Client: What chemical problem does this site on the BLUF domain-containing protein from Oceanospirillum pose?

Consultant: It mixes greasy side chains with charged and polar ones, across a helix and neighboring strands. A binder must cover the former without stranding the latter away from water. The structures and binding outcomes here are all computed, and none is measured.

Client: The target sequence is: MMYLHQIIYVCTQSRPLDDDDLVELLADAMGRNAERQITGMLLYYQGAFLQVLEGEVHELHHLMHAIENDNRVRDIVKLSEKAVTHRDFPDWSMGFQVIRDGDDESSAFFRIFDQQGLLRLQDKASLAHHLLSRFIENARSDEAQ

The starting minibinder, our first template, is: SPSRLMNFINSALKPVRTPEDKERLRRHSEEYIEELKEEGVDPEDVEELEEVLRRKLEELERR

A model of the two together, with the target as the first chain:
């Protein structure tokens, strides 16, 4: 049984979020998602979030309503919603990557979705794959300068 | 330097208040959609994104 859906959205932090704020946001999402069998990936870069969510359609819609009322984010724009037959992130209640300007990649409090994770995505032609890979690539290009 | 993705995201997340804002969102959306097509992204995904953006731009025009 499963009416699996995948939702992709972007949004803006409603205020500057520091590392402690991001840890708290991630912890809330991981706990909430695990209880509802939602999987996905959340990227944060310079105040913007990009999130891919996967799960049963009614649980996803309930979650989207909760996100729309979360005061840490605003200006939510859904980019895609579609039925899927497989999860892209089956082992991740929420993968998370913070990309920061700085001397090293010391996002010490966050899990990093790396290129090996992208290689596990089965649908290389999907919008999700393109968005995730481009977002990461763009952030790394900015840091190199 | 910003990519077509970041131009699109920044335009989509910015409040649209003026005709110039609407045209910027339209232009950046079109540029990103073109990139998706050039790189062979699934046509159904591209069509869904186009529909989402069309509806958003139409809502802004009613104001």
């Amino acid at each position: 049984m499963m009416y699996l859906h995948q939702i992709i959205y972007v949004c803006t932090q409603s205020r500057p979020l520091d590392d402690d704020d991001l840890v708290e946001l991630l912890a809330d999402a991981m706990g909430r998602n695990a209880e509802r069998q939602i999987t996905g990936m959340l990227l944060y870069y310079q105040g913007a979030f990009l999130q891919v969510l996967e799960g049963e359609v009614h649980e996803l819609h309930h979650l989207m309503h909760a996100i729309e009322n979360d005061n840490r984010v605003r200006d939510i724009v859904k980019l895609s919603e579609k039925a899927v037959t497989h999860r892209d992130f089956p082992d991740w209640s929420m993968g998370f990557q913070v990309i920061r300007d700085g001397d090293d990649e010391s996002s010490a409090f966050f899990r990093i979705f790396d290129q090996q994770g992208l290689l596990r995505l089965q649908d290389k032609a999907s919008l999700a794959h393109h968005l995730l890979s481009r977002f990461i690539e763009n952030a790394r290009s900015d840091e190199a300068q | 330097s910003p990519s077509r993705l970041m131009n699109f995201i920044n335009s989509a997340l910015k409040p649209v208040r003026t005709p110039e804002d609407k045209e910027r969102l339209r232009r950046h959306s079109e540029e990103y959609i073109e990139e998706l097509k050039e790189e062979g992204v699934d046509p159904e995904d591209v069509e869904e994104l186009e529909e989402v953006l069309r509806r958003k731009l139409e809502e802004l025009e009613r104001r």

What does p.Leu13Lys/p.Glu48His do to the binder?

Consultant: Leu13, in its first helix, packs against target Val10 and Cys11. Glu48, in its third, hydrogen-bonds to target Ser80 and the Glu81 backbone. The mutant is predicted to bind worse, and has no reliable placement. A charge on a greasy patch is a plausible cause, but so are lost hydrogen bonds.

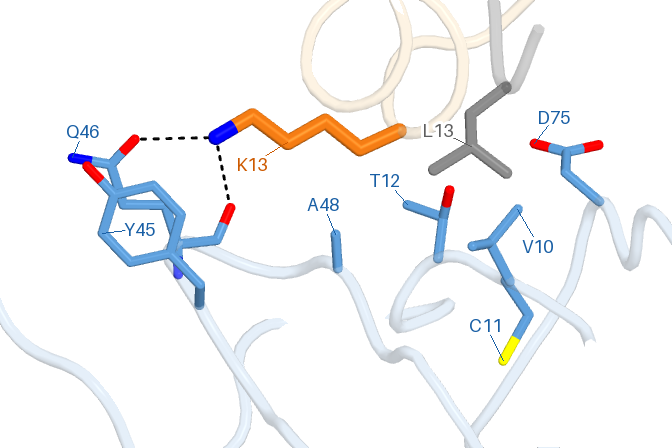
The p.Leu13Lys change near target Val10 and Cys11, with the old side chain gray, the new one orange and target residues blue, as in all close-ups. The close-ups each come from a single predicted structure, whose polar contacts are dashed; the text goes by what most predictions agree on, which may be fewer bonds.

Client: And p.Glu35Val/p.Asp42Glu?

Consultant: Glu35, in the second helix, hydrogen-bonds to target His130 and forms a salt bridge with Arg134. Asp42, in a loop, bonds backbone to backbone with target Ala125 and lies near the like-charged Asp123. Predicted binding is essentially unchanged, so the template stays. Val35 makes no lasting contact, while Glu42 keeps the backbone bond and packs on Ala125. Either both changes matter little or they offset each other.

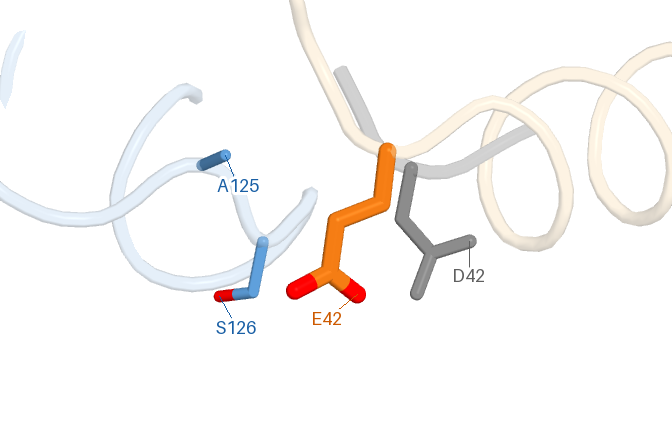
The p.Asp42Glu change beside target Ala125 and Ser126.

Client: What about p.Ile9Gly/p.Lys56Arg?

Consultant: Ile9, in the first helix, rests on target Val10 and Phe135, while Lys56, in the third, only grazes target Val77. This pair is computed to be very unfavorable, and no dependable complex emerges. I suspect glycine, which removes a nonpolar side chain and loosens helices, though it is not tested alone.

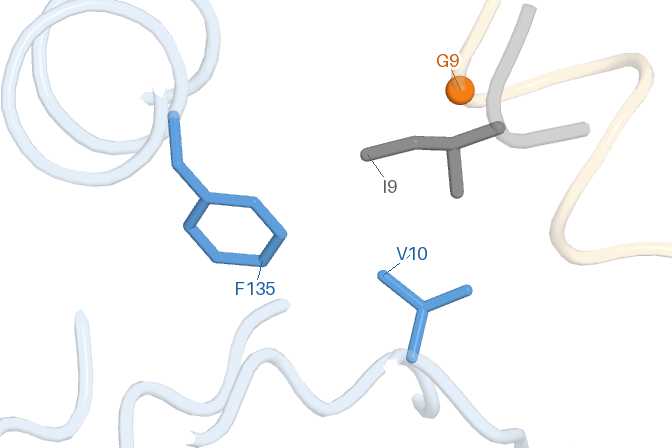
The p.Ile9Gly change beside target Val10 and Phe135.

Client: How does p.Pro2Thr/p.Met6Ser fare?

Consultant: Pro2, in the opening loop, has no regular partner, whereas Met6, in the first helix, lies against target Phe135 and Asn138. Predicted binding is reduced, and the binder's position becomes uncertain. Serine is probably too short and polar to cover the aromatic ring, although the proline change may contribute.

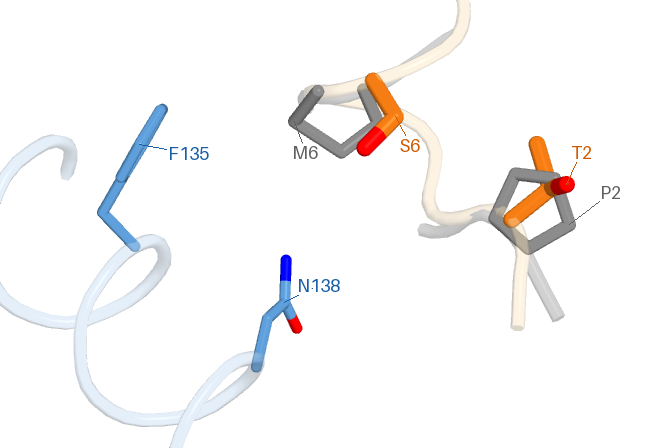
The p.Pro2Thr/p.Met6Ser changes, with target Phe135 and Asn138.

Client: What happens with p.Asp45Thr/p.Leu49Ile?

Consultant: Both sit in the third helix. Asp45 forms a salt bridge with target Lys82, packs on Leu127 and hydrogen-bonds to its backbone, while Leu49 touches target Leu79. The mutant is expected to be a much weaker binder, with no trustworthy docking. Threonine cannot supply the charge, and both replacements branch close to the backbone, which helices tolerate poorly. Either could be responsible.

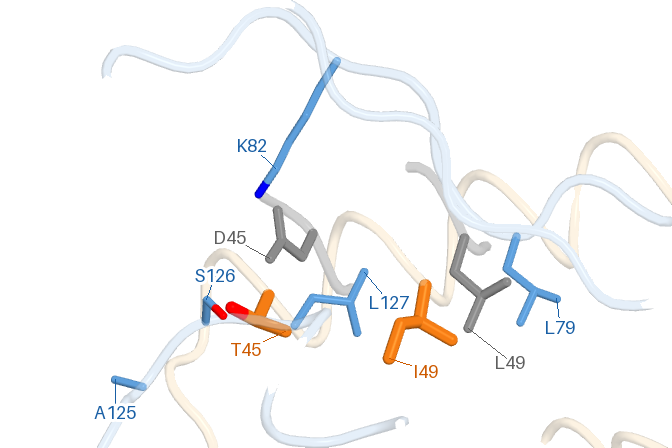
The p.Asp45Thr/p.Leu49Ile changes near target Leu79, Lys82 and Leu127.

Client: And p.Leu49Phe/p.Lys56Arg?

Consultant: Again, Leu49 meets target Leu79, and Lys56 just brushes Val77. This mutant is predicted to bind far better and becomes the template. Phe49 reaches both Leu79 and Leu127 of the target, Arg56 packs on Val77, and binder Val52 now meets Leu79, although Glu35 loses its hydrogen bond to His130. The ring plausibly fills the space between target strand and helix, but the credit belongs to the pair.

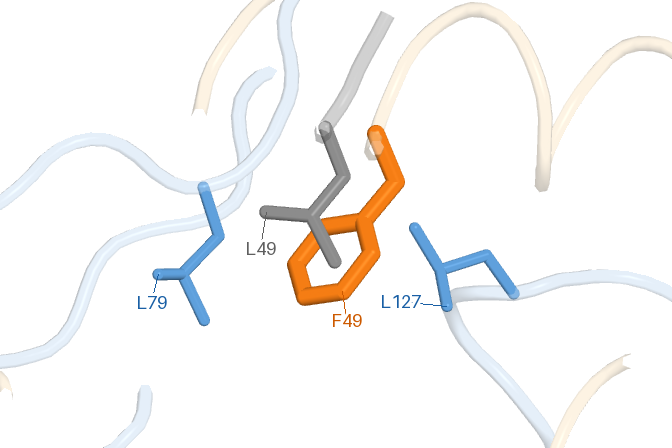
The p.Leu49Phe change beside target Leu79 and Leu127.

Client: What does p.Pro2Trp do?

Consultant: Pro2 still has no consistent contact with the target. The change is strongly disfavored by the calculation. Trp2 does pack against target Asn138, so the contacts don't explain the loss. Perhaps proline helps shape the start of the helix.

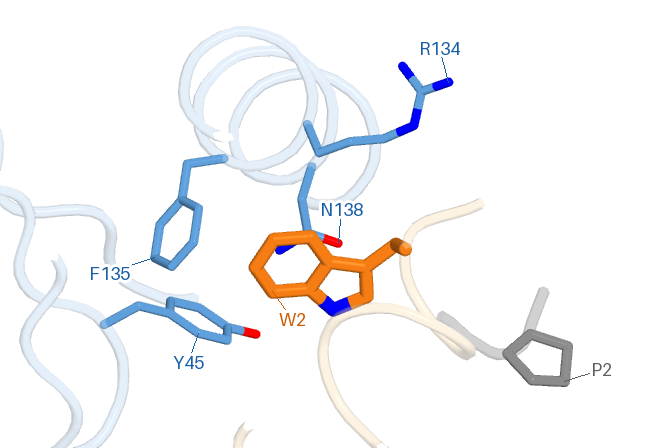
The p.Pro2Trp change near target Arg134, Phe135 and Asn138, with the old binder overlaid on the new pose.

Client: And p.Leu5Ala?

Consultant: Leu5, in the first helix, leans on target Arg134 and Phe135. Predicted binding is greatly improved, and the template now carries this change along with Phe49 and Arg56. Ala5 touches only Arg134, while binder Ser3 loses its hydrogen bond to Asn138 and Ile9 leaves Phe135. Lost contacts hardly explain a gain. Alanine may relieve crowding or steady the helix.

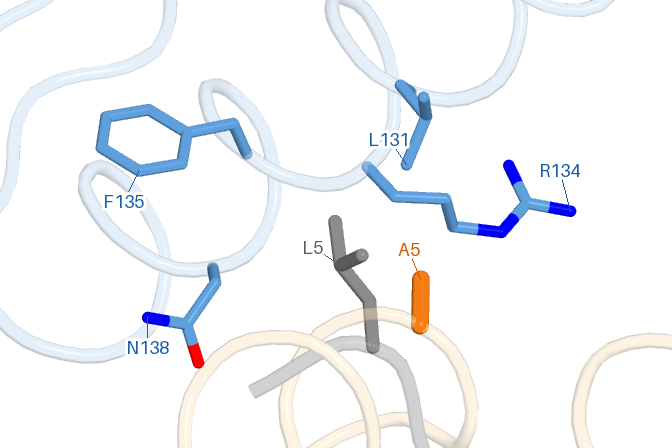
The p.Leu5Ala change near target Leu131, Arg134, Phe135 and Asn138.

Client: How about p.Leu36Phe?

Consultant: Leu36, in the second helix, nestles against target Leu127 and His130. The mutant is predicted to bind much worse, and no convincing bound arrangement appears. The likely reading is that this space suits leucine but cannot take a broad, rigid ring.

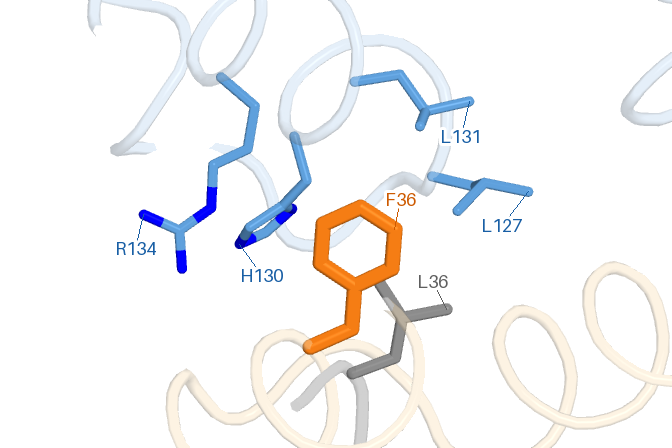
The p.Leu36Phe change near target Leu127, His130, Leu131 and Arg134.

Client: What follows from p.Leu13Glu/p.Asp42Glu?

Consultant: Leu13 covers target Val10 and Cys11, and Asp42 now packs on Ala125 as well as bonding to its backbone. The combination is computed to be highly unfavorable. The binder shifts, neither glutamate holds a contact, and Ala5 and Met6 lose their partners, despite new packing by Ile9, Tyr32 and Glu39. Since Glu42 was tolerated in an earlier pair, the charge at position 13 is the likelier cause.

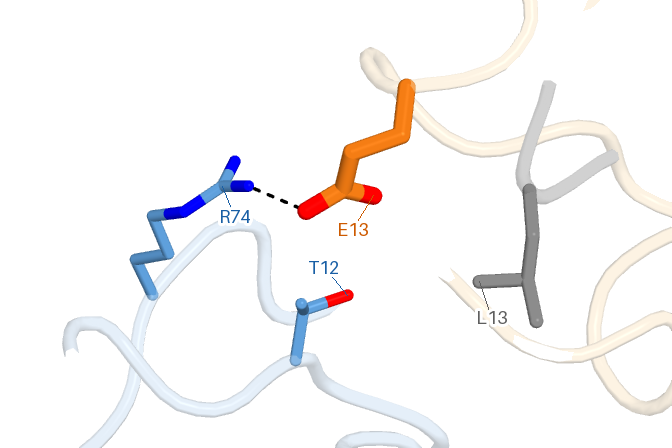
The p.Leu13Glu change near target Thr12 and Arg74, with the old binder overlaid on the new pose.

Client: And p.Tyr32Val?

Consultant: Tyr32, in the second helix, hydrogen-bonds to target His130 and packs against it and Leu131. Expect a far weaker binder. The binder moves, Val32 touches Arg134 instead, and Glu39 loses its hydrogen bond to His130. Valine has neither tyrosine's reach nor its hydroxyl, which together probably hold this helix in register.

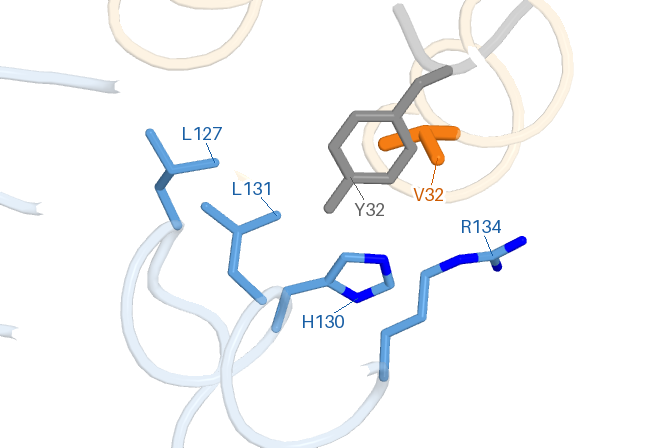
The p.Tyr32Val change near target His130, Leu131 and Arg134.

Client: What of p.Leu36Phe/p.Glu48Gln?

Consultant: Leu36 sits on target Leu127 and His130, while Glu48 in this template only skims Ser80 and Glu81. Predicted binding is sharply reduced, with no credible placement. Phe36 alone does the same, so this says little about glutamine beyond its failure to rescue the mutant.

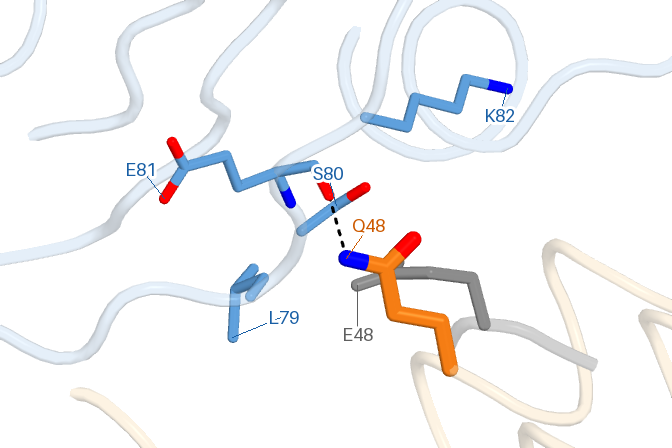
The p.Glu48Gln change near target Ser80, Glu81 and Lys82.

Client: And p.Leu36Ser/p.Glu48Arg?

Consultant: The same contacts are at stake: Leu36 with target Leu127 and His130, and Glu48 faintly with Ser80 and Glu81. The calculation heavily disfavors this mutant. Ser36 scarcely reaches His130, and Arg48 lies against the like-charged target Lys82. Binder Ser3 gains a backbone hydrogen bond to Asn138 and Tyr32 meets Leu127, apparently without compensating. Lost packing and charge repulsion could both contribute.

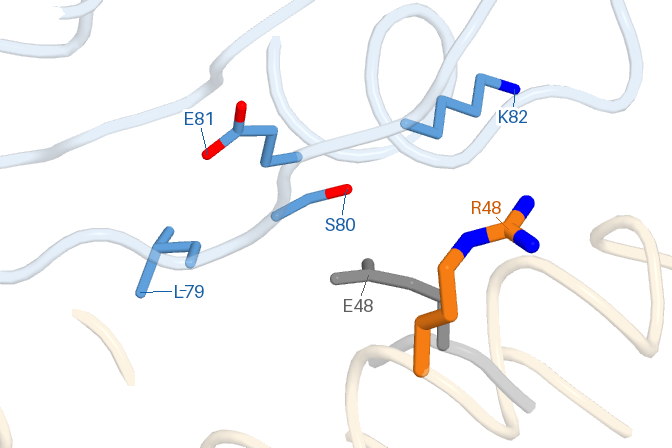
The p.Glu48Arg change near target Ser80, Glu81 and Lys82.

Client: How does p.Leu13Tyr do?

Consultant: It replaces the leucine resting on target Val10 and Cys11. The mutant is predicted to bind far worse. Tyr13 keeps Cys11 but trades Val10 for target Thr12 and Ala48, while binder Pro15 reaches Asp75 and Ser3 bonds to Asn138. Taken with lysine and glutamate, this suggests the spot prefers a compact, wholly nonpolar side chain.

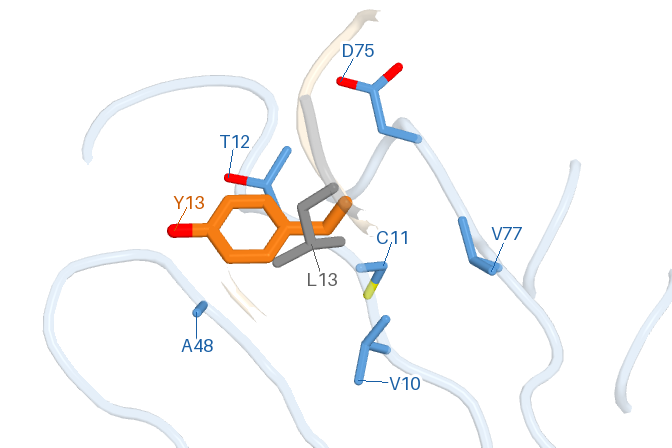
The p.Leu13Tyr change near target Val10, Cys11, Thr12 and Ala48.

Client: What about p.Met6Thr/p.Glu39Gln?

Consultant: Met6 packs on target Phe135 and Asn138. Glu39, in the second helix, hydrogen-bonds to target His130 and forms a salt bridge with Arg134. Together the changes are computed to be strongly unfavorable. Thr6 packs on and hydrogen-bonds to Asn138 but abandons Phe135, and Gln39 hardly meets either former partner. The uncovered ring, the missing charge or both may account for it.

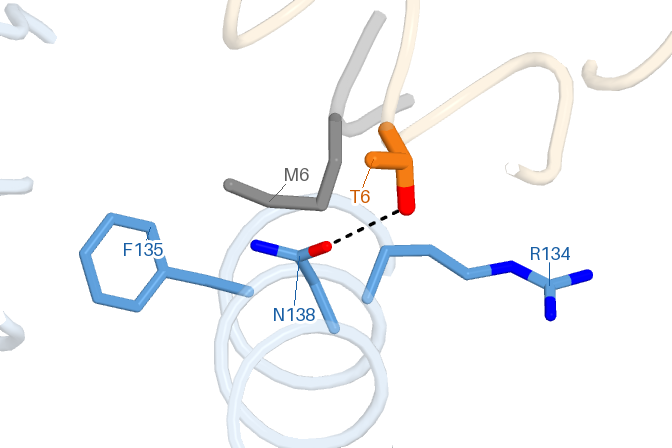
The p.Met6Thr change near target Arg134, Phe135 and Asn138.

Client: And p.Val52Ser?

Consultant: Val52, in the third helix, packs against target Leu79. Predicted binding is about the same, so the template is kept. Ser52 hydrogen-bonds to the Leu79 backbone, which may repay the lost packing.

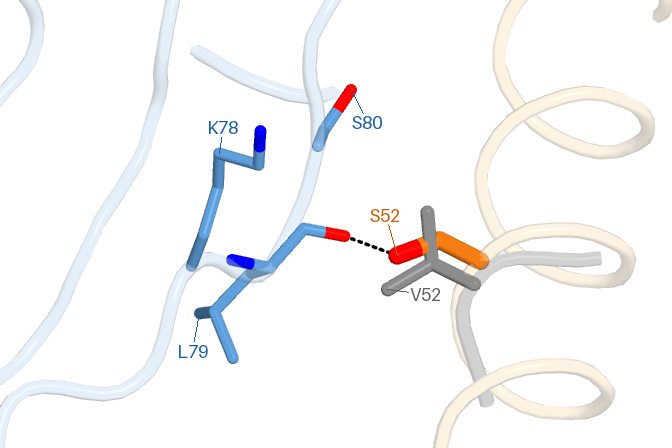
The p.Val52Ser change near target Lys78, Leu79 and Ser80.

Client: Which design comes out best overall?

Consultant: The one carrying p.Leu5Ala/p.Leu49Phe/p.Lys56Arg, which is predicted to bind far better than the start and has a confidently modelled interface.

Its sequence is: SPSRAMNFINSALKPVRTPEDKERLRRHSEEYIEELKEEGVDPEDVEEFEEVLRRRLEELERR

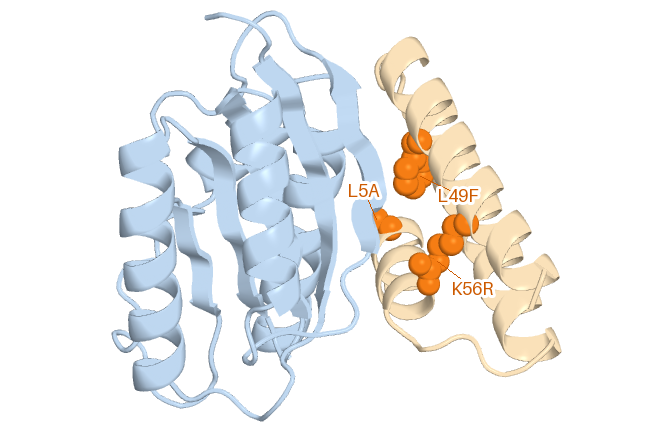
The final complex, with the target pale blue, the binder pale orange and side chains that differ from the start as orange spheres.

Client: So what does this target want from a binder?

Consultant: The predictions favor closely fitted nonpolar packing with polar partners around it. Single changes give the clearest support: small alanine at binder position 5 beside target Arg134, leucine at 13 on Val10 and Cys11, tyrosine at 32 on His130 and Leu131, and leucine at 36 on Leu127 and His130.

Paired changes favor Phe49, spanning target Leu79 and Leu127, together with Arg56 on Val77. Less directly, they support keeping Met6 on Phe135, Ile9, which ends up on Leu131, and the acidic Glu39 and Asp45 facing Arg134 and Lys82. Position 52 accepts valine or serine, and 35 and 42 may also have some latitude.

The predictions argue against aromatic bulk at 2, 13 and 36 and shrinking 32 to valine. More tentatively, avoid a charge at 13, short polar residues at 6 or 36, glycine at 9, and a positive charge at 48 beside target Lys82.